The target is an AP2/ERF domain-containing protein from Bacteroidota, possibly a single domain of it: MEKKGRPATKPPTLKEGFYLEVRSKGSSTGVKIRRDTKAEMEFAVRQYEKSKTVTYLGEVKAGRWVDGKNAGKKT

The starting binder is an antibody Fv, with each chain numbered sequentially: VH: EVQLVESGGGLVQPGGSLRLSCAASGYTFTFFRDHWVRQAPGKGLEWIGGILIPFGFPIFSPKFKGRFTISADTSKNTAYLQMNSLRAEDTAVYYCARRDLSEKKIYWGQGTLVTVSS VL: DIQMTQSPSSLSASVGDRVTITCRASSSDDDSLVHWYQQKPGKAPKLLIYSVSNLQSGVPSRFSGSRSGTDFTLTISSLQPEDFATYYCQQEDFPQAPWTFGQGTKVEIK

Folding the sequences together gives this model.
């Protein structure tokens, strides 16, 4: 009898990291971009902000947004 | 109405230190660059450096590297310019300007005067 | 190191004149962002034109901006008494985002 406890049936949570929404001018939809570190996210912001609309969504830790546009929300 | 307010200017002796602050009223910035720009009496605008909030990685004009540092307190939406080893030629009005990346706008403060004199 | 060479350094003009101010970037790419400011004595710079040609809200339509290669131009189509001021161009250089100002153009009453 090697039954494990029933796995949690929660929806997948977002991977921990930093999230940016990148949207073409005039578009109502954008693409989410994730980076591992603040430095990598700052580089991504610099790459996209010249020609795109960028929105910093926040950092995800332990299933929660800890800063950014989504601060305080669960993922 | 959005206002940026610089503070911390004043009279200081050569070799002294001073910290300037840039805070916002009427709007809470959450994703922005804070830039420091100075203007000596009768002279043009001179960029000192900037910092991207909330990431905290400052960049500087090469002229000011080593004596000036830029930092921020994200919980207060406030940026700081720390100036050390001040000289008479650092006498200027110091402006903060913020580029709000969410709205592609640039806001300017009214400036704070720093006078370096014996 | 990017430089913005602004010309002329000063000019005299009468109300109603067409005024043209030019900034030449020492280096720029197709996506360079150039802004134009007006500054009056004792006041902070006021944004007039952003990203080459976009008129800032509340700025009169007599102000316009344009680009040809590395040359950026601010035009005042019919100078008004309130337009006597100093004008600055400014470039943002991505991805590092340093700011570079021209040295300014003082517009004076003829």
């Amino acid at each position: 009898m090697e039954k494990k406890g029933r796995p949690a049936t929660k929806p997948p949570t977002l991977k921990e990291g930093f999230y940016l929404e990148v949207r073409s001018k005039g578009s109502s939809t954008g693409v989410k971009i994730r980076r591992d570190t603040k430095a990598e996210m700052e580089f991504a912001v610099r790459q996209y902000e010249k020609s795109k609309t960028v929105t910093y969504l926040g950092e995800v830790k332990a299933g929660r947004w800890v800063d950014g546009k989504n601060a305080g929300k669960k993922t | 109405e959005v206002q940026l307010v610089e503070s911390g200017g004043g009279l200081v002796q050569p070799g002294g230190s001073l910290r300037l602050s840039c805070a916002a009223s009427g709007y809470t910035f959450t994703f922005f660059r804070d830039h420091w720009v100075r203007q000596a009496p009768g002279k043009g605008l001179e960029w000192i450096g900037g910092i991207l909030i909330p990431f905290g990685f400052p960049i500087f004009s090469p002229k000011f590297k080593g004596r000036f540092t830029i930092s921020a307190d994200t919980s207060k939406n406030t940026a700081y310019l720390q100036m050390n080893s001040l000289r008479a030629e650092d006498t200027a009005v110091y402006y903060c300007a913020r580029r709000d990346l969410s709205e592609k706008k640039i806001y300017w403060g009214q400036g704070t005067l720093v006078t370096v004199s014996s | 190191d990017i430089q913005m060479t602004q010309s002329p350094s000063s000019l005299s003009a009468s109300v109603g004149d067409r005024v043209t101010i030019t900034c030449r970037a020492s280096s720029s790419d197709d996506d360079s962002l150039v802004h134009w400011y007006q500054q009056k004595p004792g006041k902070a710079p006021k944004l007039l034109i952003y990203s080459v040609s976009n008129l800032q809200s509340g700025v009169p339509s007599r102000f316009s901006g344009s680009r040809s290669g590395t040359d950026f131009t601010l035009t005042i189509s019919s100078l008004q008494p309130e337009d006597f001021a100093t004008y600055y161009c400014q470039q943002e250089d991505f991805p590092q985002a340093p700011w570079t100002f021209g040295q300014g153009t003082k517009v004076e009453i003829k």

The site spans a helical stretch of the target from K38 to E49, a loop carrying K50 and S51, and strand residues including L20 and T53 through Y56. Heavy-chain loops cover a largely nonpolar patch around target M41, V45, V54 and Y56, while light-chain loops approach the charged R46, E49 and K50. Nothing here is measured: all structures and effects on binding are computational predictions. Each mutant is compared with the reference, the best design so far, which at first is the starting antibody.

What happens when heavy-chain L101A shortens a side chain in CDR-H3? Predicted affinity falls sharply. The leucine rests against target E49, whereas alanine only grazes E49 and V54. Elsewhere, heavy-chain F31 loses target L20, and heavy-chain F57 loses target K38. A methyl group probably cannot fill the space that leucine occupies, and the neighbouring loops seem to fit less snugly as a result.

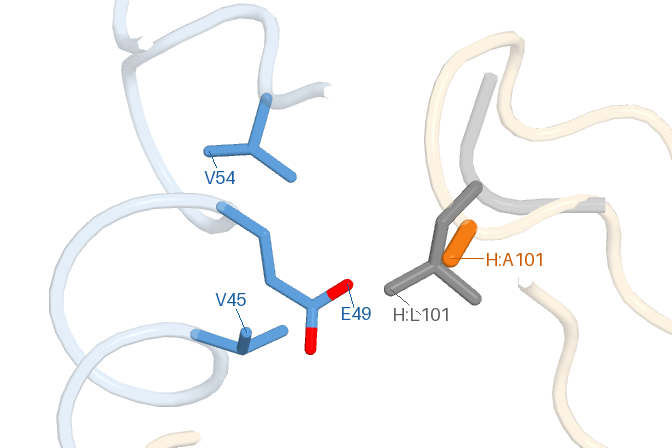
Heavy-chain L101A beside target V45, E49 and V54, with the old side chain in gray, the new one in orange and target residues in blue. Each close-up shows one of several predicted models, with close polar atoms joined by dashes; only those that persist from model to model count as bonds in the text.

Does heavy-chain I59V, in CDR-H2, make a difference? Predicted affinity stays about level. Isoleucine and valine both just brush target R46, so the missing carbon probably contributes little. Heavy-chain F57 again loses target K38, this time without evident cost. The reference keeps its isoleucine.

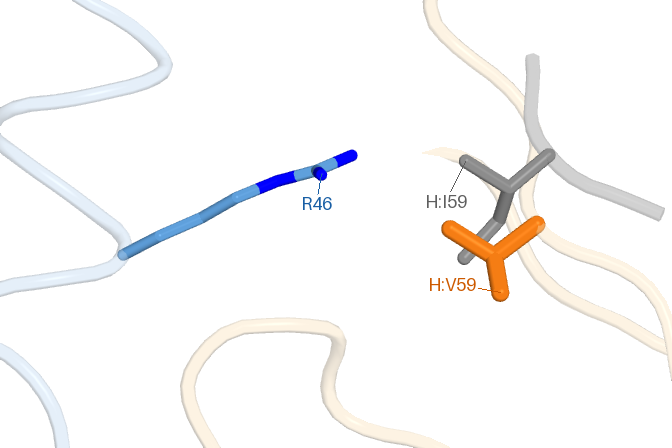
Heavy-chain I59V near target R46.

What does light-chain F94Y do in CDR-L3? It leaves predicted affinity essentially unchanged. Phenylalanine lies against target E49 and K50, and tyrosine retains the contact with E49 alone. The added hydroxyl appears to be tolerated in these polar surroundings, but it finds no hydrogen-bond partner on the target. The edit is not carried forward.

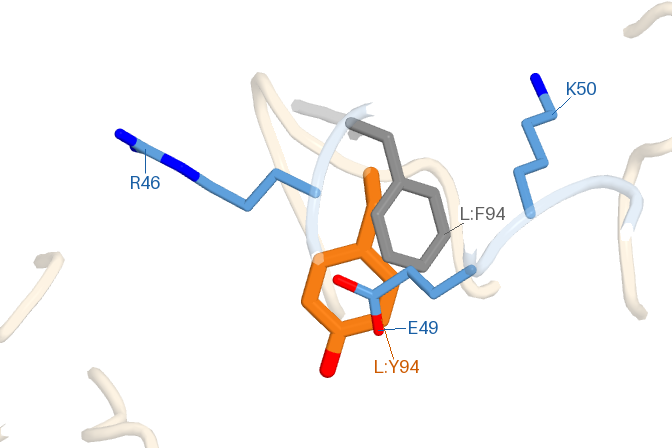
Light-chain F94Y with target R46, E49 and K50.

How does a mutant combining heavy-chain F55N and light-chain P95D fare? Predicted affinity drops steeply, and the complex cannot be modelled with confidence. In the reference, the F55 ring nestles among target K38, M41, E42 and Y56, while the P95 backbone hydrogen-bonds to target R46. Asparagine gives up a broad nonpolar surface, and aspartate removes proline's constraint on CDR-L3. Either could be responsible, and this mutant cannot separate them.

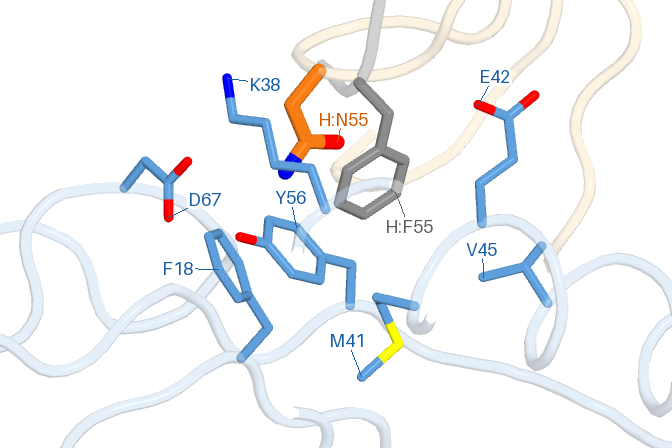
Heavy-chain F55N, with the mutant overlaid on the reference pose, among target residues including K38, M41, E42 and Y56.

What about heavy-chain R33Y together with heavy-chain I59L? The result is a large fall in predicted affinity, again with no reliable placement on the target. R33, in CDR-H1, forms a salt bridge with target E49, although it also sits near the like-charged target R46. Tyrosine would relieve that repulsion at the price of the bridge. Since I59 is marginal to the interface, the lost bridge is a plausible cause, but leucine's different branching could matter too.

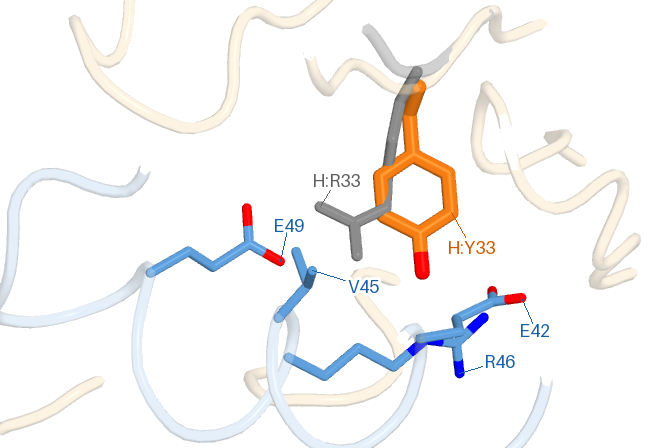
Heavy-chain R33Y, with the mutant overlaid on the reference pose, near target E42, V45, R46 and E49.

What follows from light-chain P95L on its own? Predicted affinity falls a long way. The backbone hydrogen bond to target R46 disappears, and leucine only skims R46 and Q47. The effect reaches the other chain, where heavy-chain F31 loses target L20 and heavy-chain L101 loses target E49. Proline's ring restricts the backbone, so its likely role is to hold CDR-L3 in a shape that fits the helix.

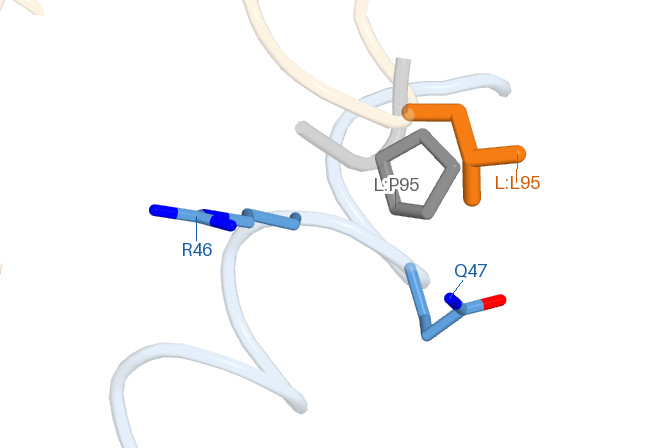
Light-chain P95L beside target R46 and Q47.

And next door, what does light-chain Q96K do? Predicted affinity rises, and this mutant becomes the reference. Glutamine makes a backbone hydrogen bond to target R46, yet lysine has no consistent contact with the target, so its own contacts do not explain the gain. An indirect effect on the loop is possible. In the new reference, light-chain D93 forms a salt bridge with target K50, and heavy-chain L101 leans on target V54.

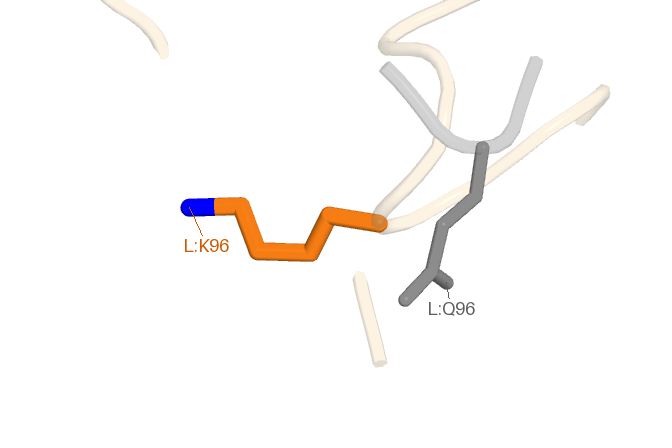
Light-chain Q96K, with the previous binder overlaid on the mutant's pose and no target residue near enough to draw.

What comes of pairing heavy-chain L101T with light-chain D93E? Predicted affinity falls heavily, and no trustworthy pose emerges. Threonine is shorter and more polar than the leucine that meets target V54. Glutamate keeps the charge that pairs with target K50 but carries it farther from the backbone. The earlier alanine mutant makes position 101 a reasonable suspect, though the two edits are not tested apart.

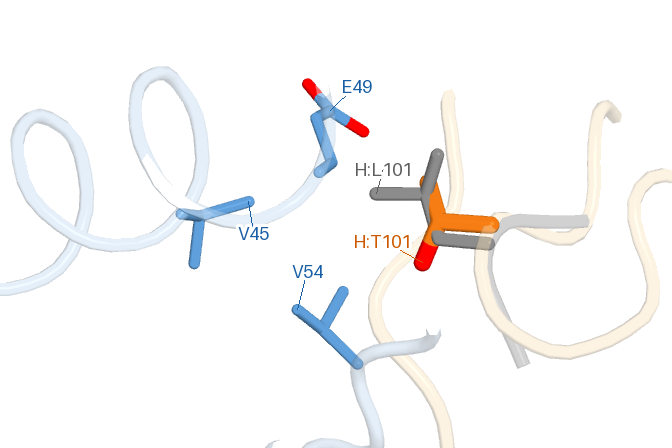
Heavy-chain L101T with target V45, E49 and V54.

Suppose heavy-chain F31S is combined with light-chain F94W: which way does the prediction move? Predicted affinity falls. F31, in CDR-H1, spreads across target L20, V45, V54, T55 and Y56, of which serine reaches only Y56. Tryptophan at light-chain 94 trades target E49 for K50. Heavy-chain F57 also comes away from target K38, A39 and E42. New contacts appear, including a salt bridge from heavy-chain R99 to target E49, but evidently do not compensate. Uncovering the nonpolar patch is a likely cost, although the bulkier tryptophan may contribute.

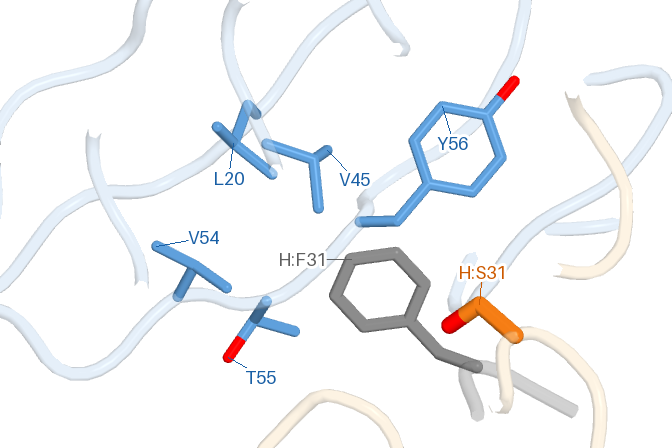
Heavy-chain F31S over target L20, V45, V54, T55 and Y56.

What is the effect of heavy-chain F57I alongside light-chain L33T? Here predicted affinity goes down. The F57 ring lies along target K38, A39 and E42, where its flat face can cover the nonpolar parts of the helix surface; isoleucine merely brushes E42. In CDR-L1, threonine gives up leucine's faint contact with target K50, and the salt bridge from light-chain D29 to K50 is lost. Both chains yield ground, so neither edit can be blamed alone.

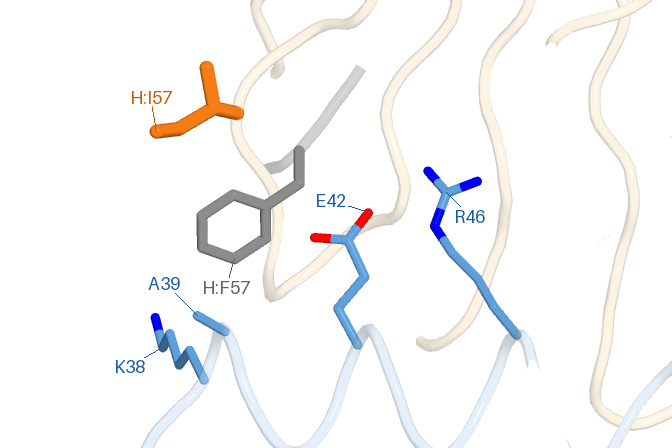
Heavy-chain F57I beside target K38, A39, E42 and R46.

How does the interface respond to heavy-chain S102N in CDR-H3? Predicted affinity declines. Serine sits lightly against target V54 and T55. Asparagine extends that weak contact to Y56, while heavy-chain F31 loses target L20. The larger side chain may unsettle the fit along the strand without securing anything firm in return.

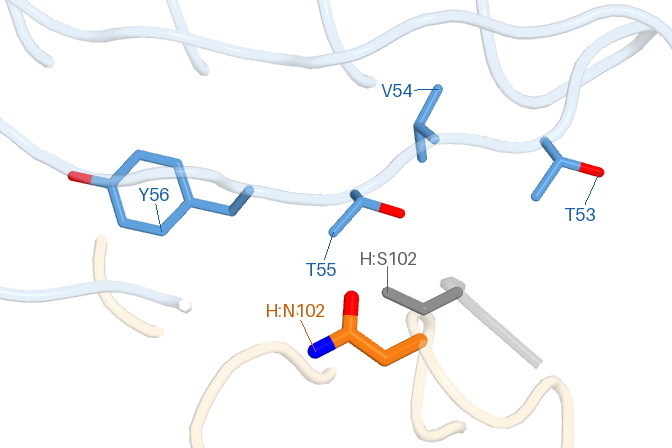
Heavy-chain S102N along target T53, V54, T55 and Y56.

What does heavy-chain F55Y bring to CDR-H2? A steep fall in predicted affinity, with no dependable model of the complex. In this reference the phenylalanine fits among target K38, M41 and Y56. Tyrosine adds only a hydroxyl, which may lack room there or be buried without a partner. The same exchange is neutral at light-chain 94, so how conservative an edit is depends on its surroundings.

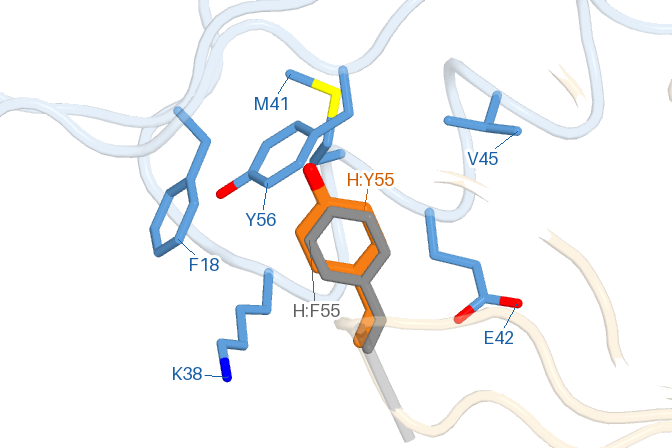
Heavy-chain F55Y, with the mutant overlaid on the reference pose, among target F18, K38, M41, E42, V45 and Y56.

Where do heavy-chain D34I and heavy-chain P54V together take us? Predicted affinity rises, and both edits join light-chain Q96K in the reference. Neither residue at position 34 makes steady contact with the target, and valine at 54 rests on target Y56 just as proline does. These contacts leave the gain unexplained. Position 34 commonly points into an antibody's core, where isoleucine should be more comfortable than aspartate, and valine may let CDR-H2 settle differently. Neither edit can take the credit alone.

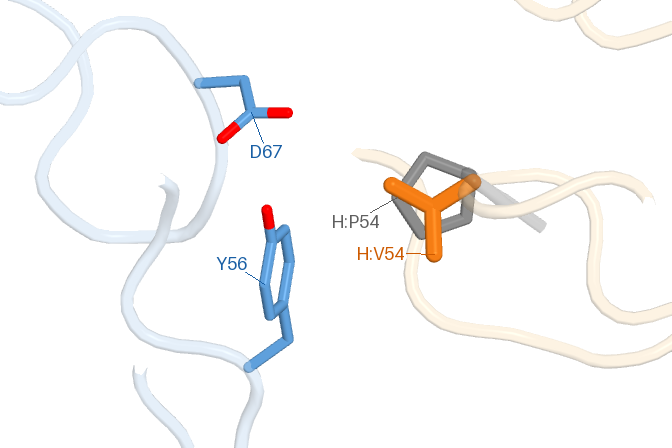
Heavy-chain P54V near target Y56 and D67.

What does light-chain P95L do in this new background? Predicted affinity again falls sharply. Proline now presses against target R46, which leucine scarcely reaches. Heavy-chain L52 loses target V45, and heavy-chain F57 loses a backbone hydrogen bond to R46; a new hydrogen bond from heavy-chain K104 to the target E49 backbone does not make up for them. A similar result in two backgrounds supports the idea that proline shapes the loop.

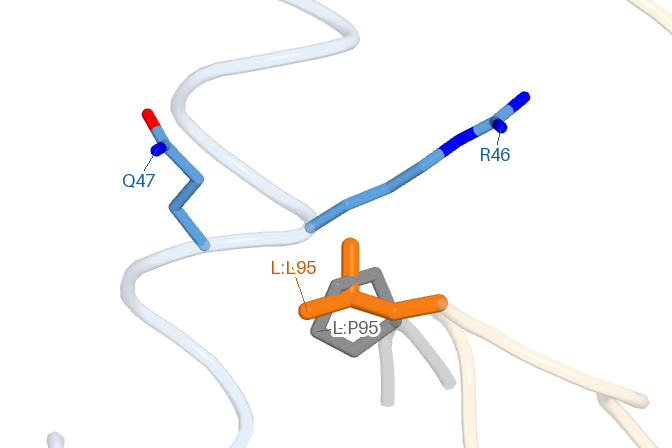
Light-chain P95L in the updated background, beside target R46 and Q47.

And heavy-chain S102N on this same reference? Predicted affinity falls. Serine now hydrogen-bonds to the backbone of target V54. Asparagine keeps that bond and adds packing against T53 and V54, while heavy-chain R99 and L101 gain contacts too. However, the heavy-chain F57 hydrogen bond to target R46 goes, as do the light-chain D93 salt bridge to target K50 and the light-chain D31 contact with target S51. Local gains seem to come at the expense of the wider fit.

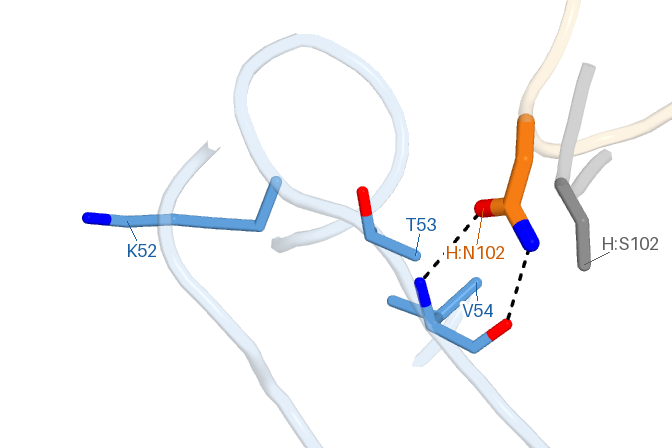
Heavy-chain S102N, with the previous binder overlaid on the mutant's pose, near target K52, T53 and V54.

The best design overall carries heavy-chain D34I and P54V with light-chain Q96K. Its predicted affinity is higher than that of the starting antibody, and its interface is modelled with moderate confidence: VH: EVQLVESGGGLVQPGGSLRLSCAASGYTFTFFRIHWVRQAPGKGLEWIGGILIVFGFPIFSPKFKGRFTISADTSKNTAYLQMNSLRAEDTAVYYCARRDLSEKKIYWGQGTLVTVSS VL: DIQMTQSPSSLSASVGDRVTITCRASSSDDDSLVHWYQQKPGKAPKLLIYSVSNLQSGVPSRFSGSRSGTDFTLTISSLQPEDFATYYCQQEDFPKAPWTFGQGTKVEIK

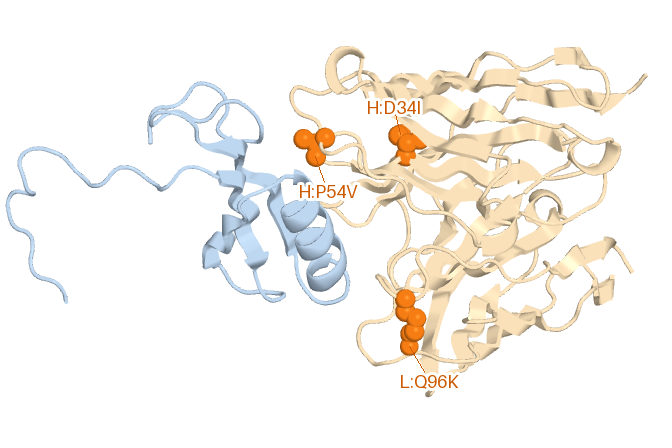
The whole final complex, with the target in pale blue, the binder in pale orange and side chains that differ from the start as orange spheres.

So what does this target want from a binder? The predictions favor broad nonpolar side chains over its helix and strand: heavy-chain F31 across target V45 and V54 through Y56, heavy-chain F55 among target K38, M41, E42 and Y56, and heavy-chain F57 along the helix, supported by heavy-chain L52 and V54. Around these they favor complementary charges, with heavy-chain R33 facing target E49 and light-chain D29 and D93 facing target K50. The evidence for F31, F57, R33 and D93 comes from paired edits, so it is less direct than that for F55.

The predictions also favor proline at light-chain 95 against target R46, a small serine at heavy-chain 102 beside the strand, and leucine at heavy-chain 101, even though that leucine makes no firm target contact in the final model. Heavy-chain 59 tolerates valine and light-chain 94 tolerates tyrosine. Avoid adding a hydroxyl at heavy-chain 55, shrinking heavy-chain 101, enlarging heavy-chain 102 to asparagine or replacing the light-chain proline. The predicted gains come from edits that add no direct contact of their own, which suggests keeping the main contacts intact and exploring the residues that support their loops.